Designing a nanobody against an ABM domain-containing protein

The target is an ABM domain-containing protein from the Bacteroidota/Chlorobiota group.

Target sequence: MGKVVFSIRYEVLEDKLEDYFDVIRELKNIIDAEELEDYKVYKVHGKKNQFAELYTFASQEAYDNFDDDPDERVDILMSKLSDLLKPGTSEYLTLKEI

Starting nanobody: QVQLVESGGGSVQAGGSLRLSCAASGSIDSLIVMAWFRQAPGKGREGVAVIVLGEFYADAVKGRFTISQDNAKNTLYLQMNSLKPEDTAMYYCAAGSPRTMLFWNKPNVKPDYWGQGTQVTVSS

A model of the two together, with the target as the first chain:
């Protein structure tokens, strides 16, 4: 039973980068859940204004059970985040460790 | 406090197109995220498409379905092209928080609100 990584990759609007970094800094400080092993955000090397959020879960069971703790602050930040992204650039992958 | 009403379902031949609509009314919080789910006979309900941090689609419908939203009308749409018999299902509109709906593709996702559904039937 390997780890599961849910990843989201997107491009951020160039004039919104400072707002983006502020939102991500806040999300990193408050995103927490029993089922969630790690939350990290990466810049995509060699791609202008592209970033990836990675949610890591220790197992398939942890991933399947994730959603138990509503957090309005996280919801507000995610809503703000959605306004900073370049339309049509978002992609997701759910990855399972082999 | 949120009510979701789907429309636009019907019967079409394989290769055809349909456009579904979901009208949201009631106490609509600006944080509400809407999505499409479907349930084929004898199967569990599965996610089809969501708009949360961009448009995300189930693998089975990528390239054929397009989700869109008209915020002025609180209406979610699903344009379904190149329909296949496997797309036959009851289609449901759902709504929930961004955190819940970001993981729309998990087997046990629990949106806060559901519509009554609209039937889509695709014949050979």
């Amino acid at each position: 039973m390997g780890k599961v990584v849910f990843s989201i990759r997107y491009e951020v609007l160039e004039d919104k980068l400072e707002d983006y970094f502020d939102v991500i800094r806040e999300l990193k400080n408050i995103i927490d859940a029993e089922e969630l092993e790690d939350y990290k955000v990466y810049k995509v090397h060699g791609k202008k204004n592209q970033f990836a959020e990675l949610y890591t879960f220790a197992s398939q069971e942890a991933y399947d059970n994730f959603d138990d703790d509503p957090d309005e602050r996280v919801d507000i930040l995610m809503s703000k985040l959605s306004d900073l992204l370049k339309p049509g650039t978002s992609e997701y992958l759910t990855l399972k460790e082999i | 406090q949120v009510q979701l009403v789907e429309s636009g379902g019907g019967s079409v031949q394989a290769g055809g197109s349909l456009r579904l609509s979901c009208a949201a009314s009631g106490s609509i919080d600006s944080l509400i995220v809407m999505a499409w789910f479907r349930q084929a006979p004898g199967k569990g309900r599965e996610g089809v498409a969501v708009i949360v941090l961009g448009e995300f689609y189930a693998d089975a419908v990528k390239g054929r379905f397009t989700i869109s939203q008209d915020n002025a009308k609180n209406t979610l749409y699903l344009q379904m092209n190149s329909l296949k018999p496997e797309d036959t299902a009851m289609y449901y509109c759902a709504a929930g928080s961004p955190r819940t709906m970001l993981f729309w593709n998990k087997p046990n996702v629990k949106p806060d609100y559901w519509g009554q559904g609209t039937q889509v039937t695709v014949s050979s």

All structures and outcomes here are computed predictions, unverified by measurement.

1. If we make the swap R99F in the binder's CDR3, does binding suffer? No, it is predicted to improve. R99 offers only a backbone hydrogen bond to target D75. F99 keeps that bond and also nestles against target Y55, F66, P70, V74 and M78, a largely hydrophobic patch that probably suits a ring better than a charged chain. This variant becomes the template, the best design so far, on which further swaps are made.

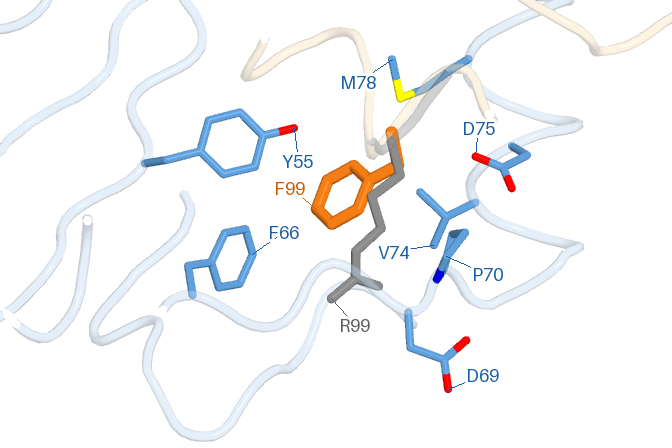
R99F beside target Y55, F66, P70, V74, D75 and M78, with the old side chain in gray, the new in orange and target residues in blue. Throughout, dashed lines are the polar contacts of just the one model drawn; the description keeps to bonds found in a majority of the models.

2. May I ask whether S97A, in CDR3, is bad news for the binder? Neither good nor bad: predicted binding is about the same. Serine and alanine both merely graze target D75, so the hydroxyl seems to contribute little in this setting. The template keeps S97.

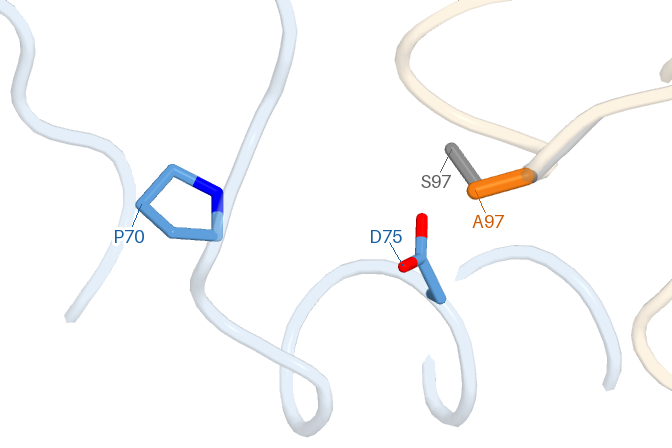
S97A beside target P70 and D75.

3. How should the CDR3 variant F103L rank against the template? Below it in predicted binding. F103 rests against target F6, Y55, F57 and F66, whereas leucine reaches only F6 and F66. Hydrophobicity alone is apparently not enough for this aromatic cluster, which seems to prefer a broad ring. F103 stays.

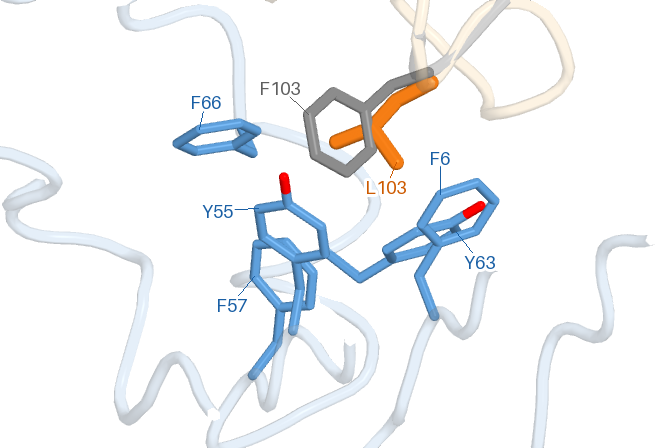
F103L among target F6, Y55, F57 and F66.

4. True or false: F56H, in CDR2, costs the binder some binding? False; binding is predicted to be retained. Histidine lies against target S90, E91 and Y92 as phenylalanine does, suggesting that this strand tolerates a more polar ring. Meanwhile, contact with target I8 passes from binder L102 to L53. With no clear gain, the template is unchanged.

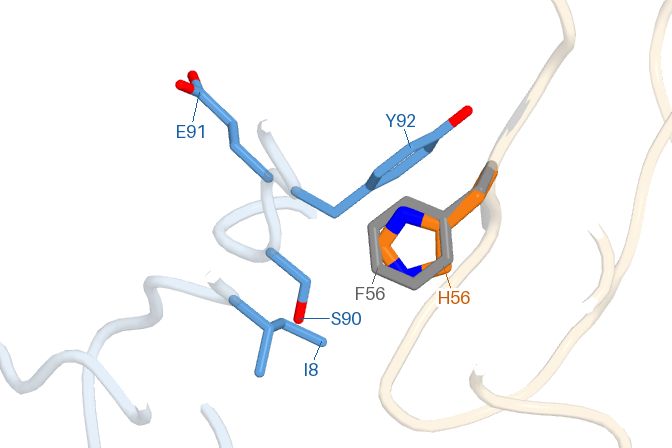
F56H beside target I8, S90, E91 and Y92.

5. If we make K106N in CDR3, does binding suffer? No, it is expected to hold steady. Lysine leans on target Y63 and F66, while asparagine touches Y63 and hydrogen-bonds to its backbone. That bond may offset the loss of the F66 contact and of the one between binder P107 and target D64. The template retains K106.

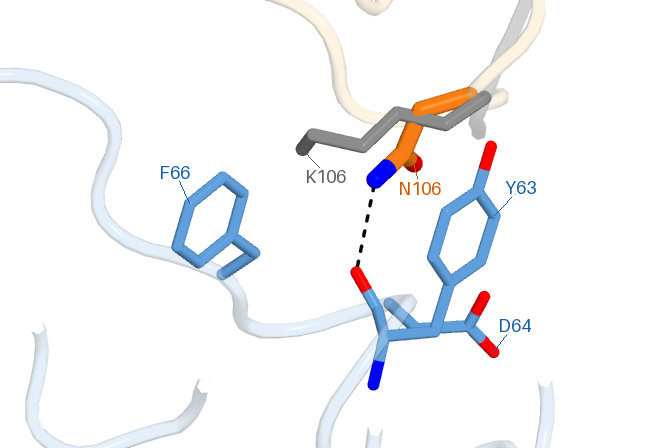
K106N beside target Y63, D64 and F66.

6. Would you say that P98W, in CDR3, is bad news for binding? No, the prediction is good news. Proline touches target D75 and M78. Tryptophan keeps both, extends along the helix to S79 and S82, and adds a backbone hydrogen bond to D75. Its large ring plausibly helps, as may the backbone NH that proline lacks. Elsewhere, binder T100 and N108 gain hydrogen bonds to target D69 and N65, respectively. Binder F99 loses target V74, and binder L53 replaces L102 against target I8. This variant is the new template.

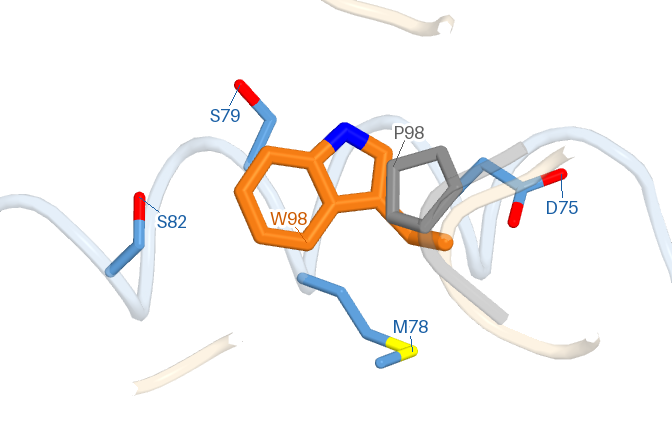
P98W beside target D75, M78, S79 and S82.

7. Where should K106N rank now that the template carries W98? Below the template in modelled binding. Here lysine both touches target Y63 and F66 and hydrogen-bonds to the backbone of D64 and F66, while asparagine engages only Y63. The bonds from binder T100 and N108 to target D69 and N65 also disappear. A previously harmless swap now seems to have more to disrupt, so K106 stays.

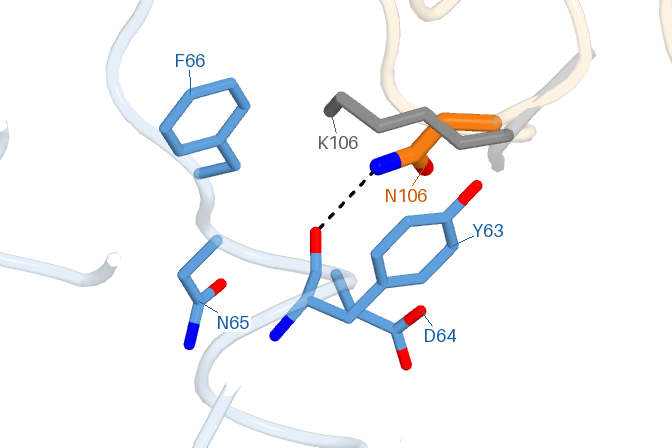
K106N beside target Y63, D64, N65 and F66.

8. True or false: N108S, in CDR3, gives up some binding? True, a loss is predicted. Asparagine hydrogen-bonds to target N65, whereas the shorter serine bonds to the backbone of target D64. Binder K106 loses its own bond to that backbone, and binder T100 lets go of target D69. The polar network along this loop probably fits asparagine better, and the template keeps it.

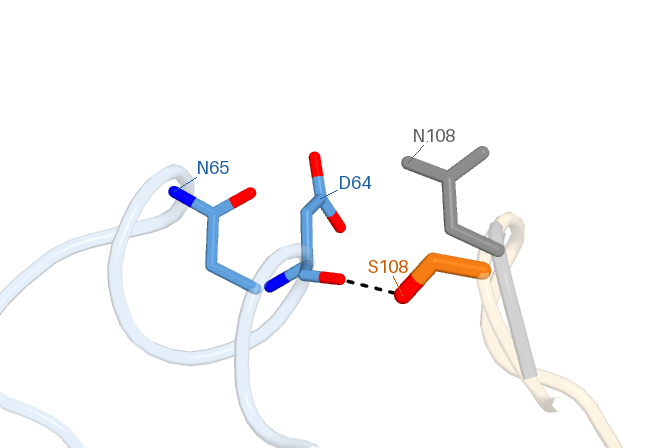
N108S beside target D64 and N65.

9. If we make F103R in CDR3, does binding suffer? Yes, predicted binding suffers greatly. Arginine abandons target F6, Y55 and F57, instead touching Y63 and hydrogen-bonding to the backbone of Y63 and F66. The binder shifts position, its L31 losing target D75 and I76 and its F56 losing target I8. The aromatic cluster seems a poor home for a charge, and the swap is discarded.

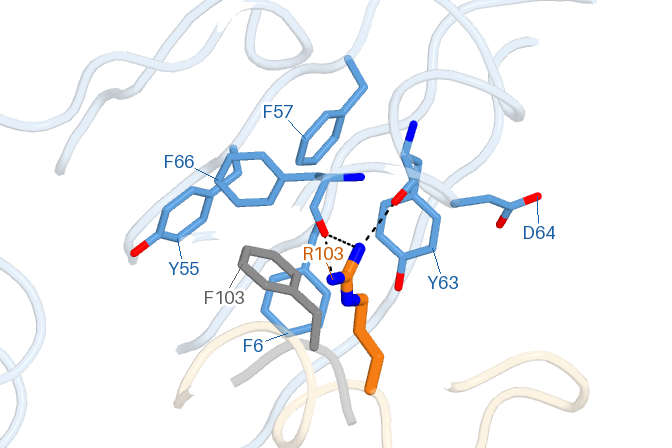
F103R among target F6, Y55, F57, Y63 and F66.

10. May I ask whether K106E, in CDR3, is bad news? Yes, very bad news for predicted binding. The variant cannot be placed reliably on the target, so its contacts are unknown. We can still infer a cause: glutamate cannot donate lysine's hydrogen bonds to the backbone of target D64 and F66, and it brings negative charge to an already acidic loop. K106 remains.

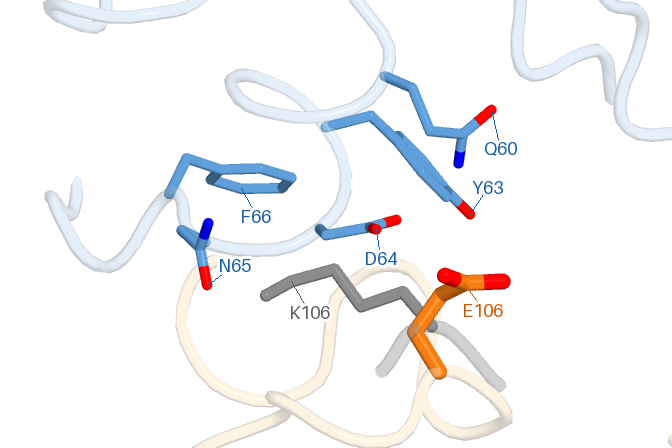
K106E, laid onto the earlier design's pose, beside target Y63, D64, N65 and F66.

11. How should K106T rank against the template? Below it in computed binding. Threonine touches only target Y63, and is probably too short to reproduce lysine's bonds to the loop backbone. A new salt bridge between binder K110 and target D67 apparently does not make up the difference. The template stands.

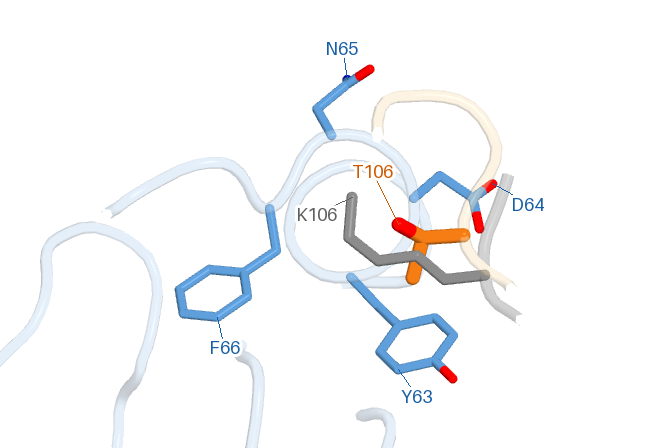
K106T beside target Y63, D64, N65 and F66.

12. True or false: F103P costs the binder some binding? True, and the predicted loss is large. Proline touches target F6 and Y63 but gives up Y55, F57 and F66, while neighboring binder L102 loses target M78. Proline likely underfills the site and may also constrain CDR3 awkwardly. The template keeps F103.

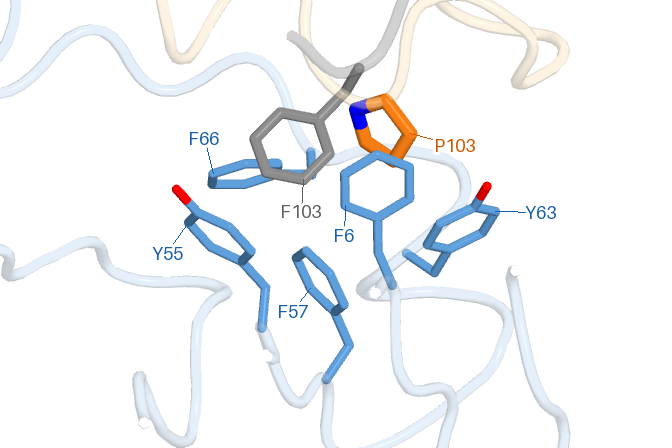
F103P among target F6, Y55, F57, Y63 and F66.

13. If we make G54T in CDR2, does binding suffer? Yes, it is predicted to weaken. Glycine only brushes target S90, and threonine sits more fully against it. However, binder L53 loses its backbone hydrogen bond to S90, and binder F56 loses target I8. The added side chain may keep CDR2 from lying properly along the target, so G54 is retained.

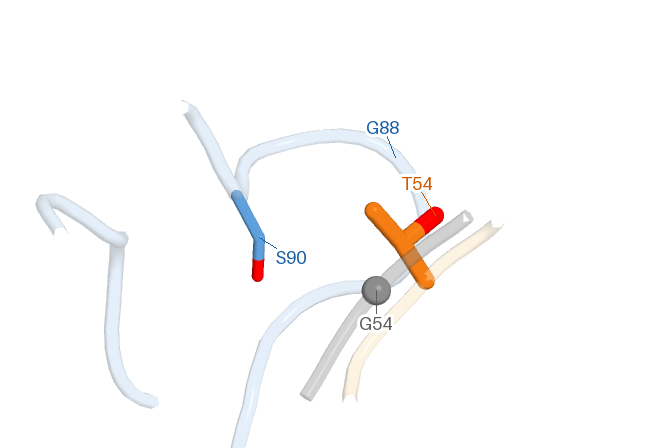
G54T beside target G88 and S90.

14. Would you call L31E, in CDR1, bad news for binding? Yes, the prediction is unfavorable. Both side chains touch target D75 and I76, so the local contacts alone do not explain it. Glutamate may be repelled by D75, or simply make a poorer partner for the hydrophobic I76. L31 stays.

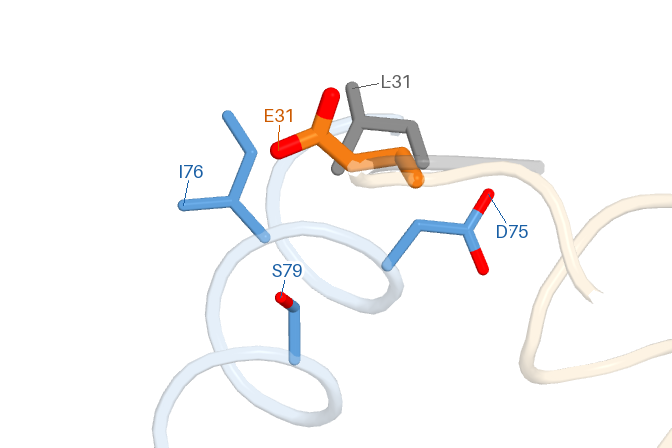
L31E beside target D75, I76 and S79.

15. Where should S97A rank against the present template? Below it in predicted binding. Serine now grazes target D69 as well as D75, while alanine grazes only D75, and the bond from binder T100 to target D69 is lost. The hydroxyl may support an arrangement that arrives with W98, which would explain why the earlier swap is neutral. That bond vanishes in many variants, though, so this reading is tentative. S97 is kept.

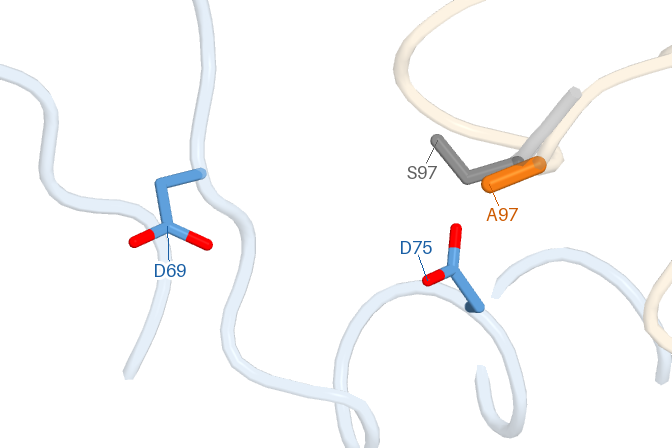
S97A beside target D69 and D75.

16. True or false: L31N, in CDR1, costs some binding? True, binding is expected to drop. Asparagine still touches target D75 and I76, though binder T100 again loses its bond to target D69. Since neutral asparagine and charged glutamate both fall short, losing leucine's hydrophobic surface is a likelier common cause than repulsion. The template is unchanged.

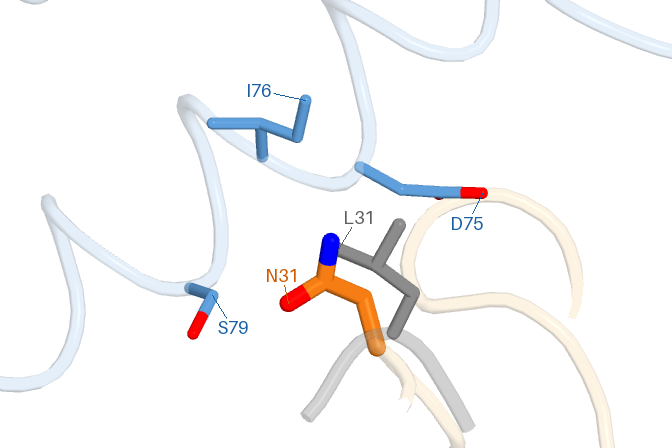
L31N beside target D75, I76 and S79.

17. If we combine F56L in CDR2 with N105G in CDR3, does binding suffer? No, it is predicted to improve. Leucine keeps contact with target I8, S90 and Y92 but drops E91. Glycine gives up asparagine's hydrogen bond to target Y92 and finds no lasting partner, and binder L53 loses target L85. These losses do not explain the gain. Leucine may fit more comfortably, or glycine may relax CDR3, but neither swap is tried alone, so neither can take the credit. Both enter the template.

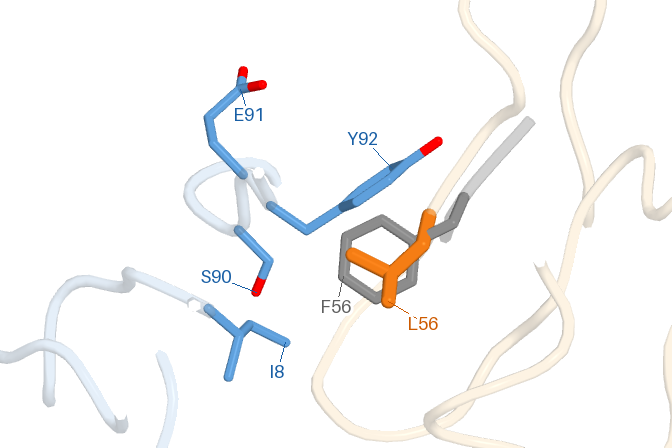
F56L beside target I8, S90, E91 and Y92.

The best design overall carries F56L, P98W, R99F and N105G. It ranks far above the starting nanobody in predicted binding, and its interface is modelled with confidence.

Final nanobody: QVQLVESGGGSVQAGGSLRLSCAASGSIDSLIVMAWFRQAPGKGREGVAVIVLGELYADAVKGRFTISQDNAKNTLYLQMNSLKPEDTAMYYCAAGSWFTMLFWGKPNVKPDYWGQGTQVTVSS

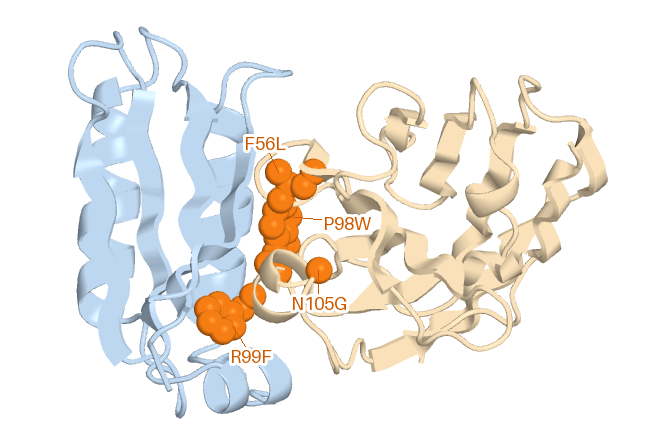
The whole final complex, with the target in pale blue, the binder in pale orange and the side chains that differ from the start as orange spheres.

So what does this target want from a binder? The predictions favor an aromatic core in CDR3: W98 along the target helix from D75 to S82, F99 against target Y55, F66, P70 and M78, and F103 among target F6, Y55, F57 and F66. Beside the target's acidic loop, they favor hydrogen bonding from a long, positive K106 and from N108, with serine kept at binder position 97.

Outside CDR3, they favor a hydrophobic L31 against target I76, and a glycine at 54 that leaves binder L53 bonded to target S90. Binder position 56 is more forgiving, with leucine favored in combination with G105. The predictions argue against polar replacements for binder L31, added bulk at 54, and smaller side chains at 103, 106 or 108, and most strongly against arginine or proline at 103 and glutamate at 106.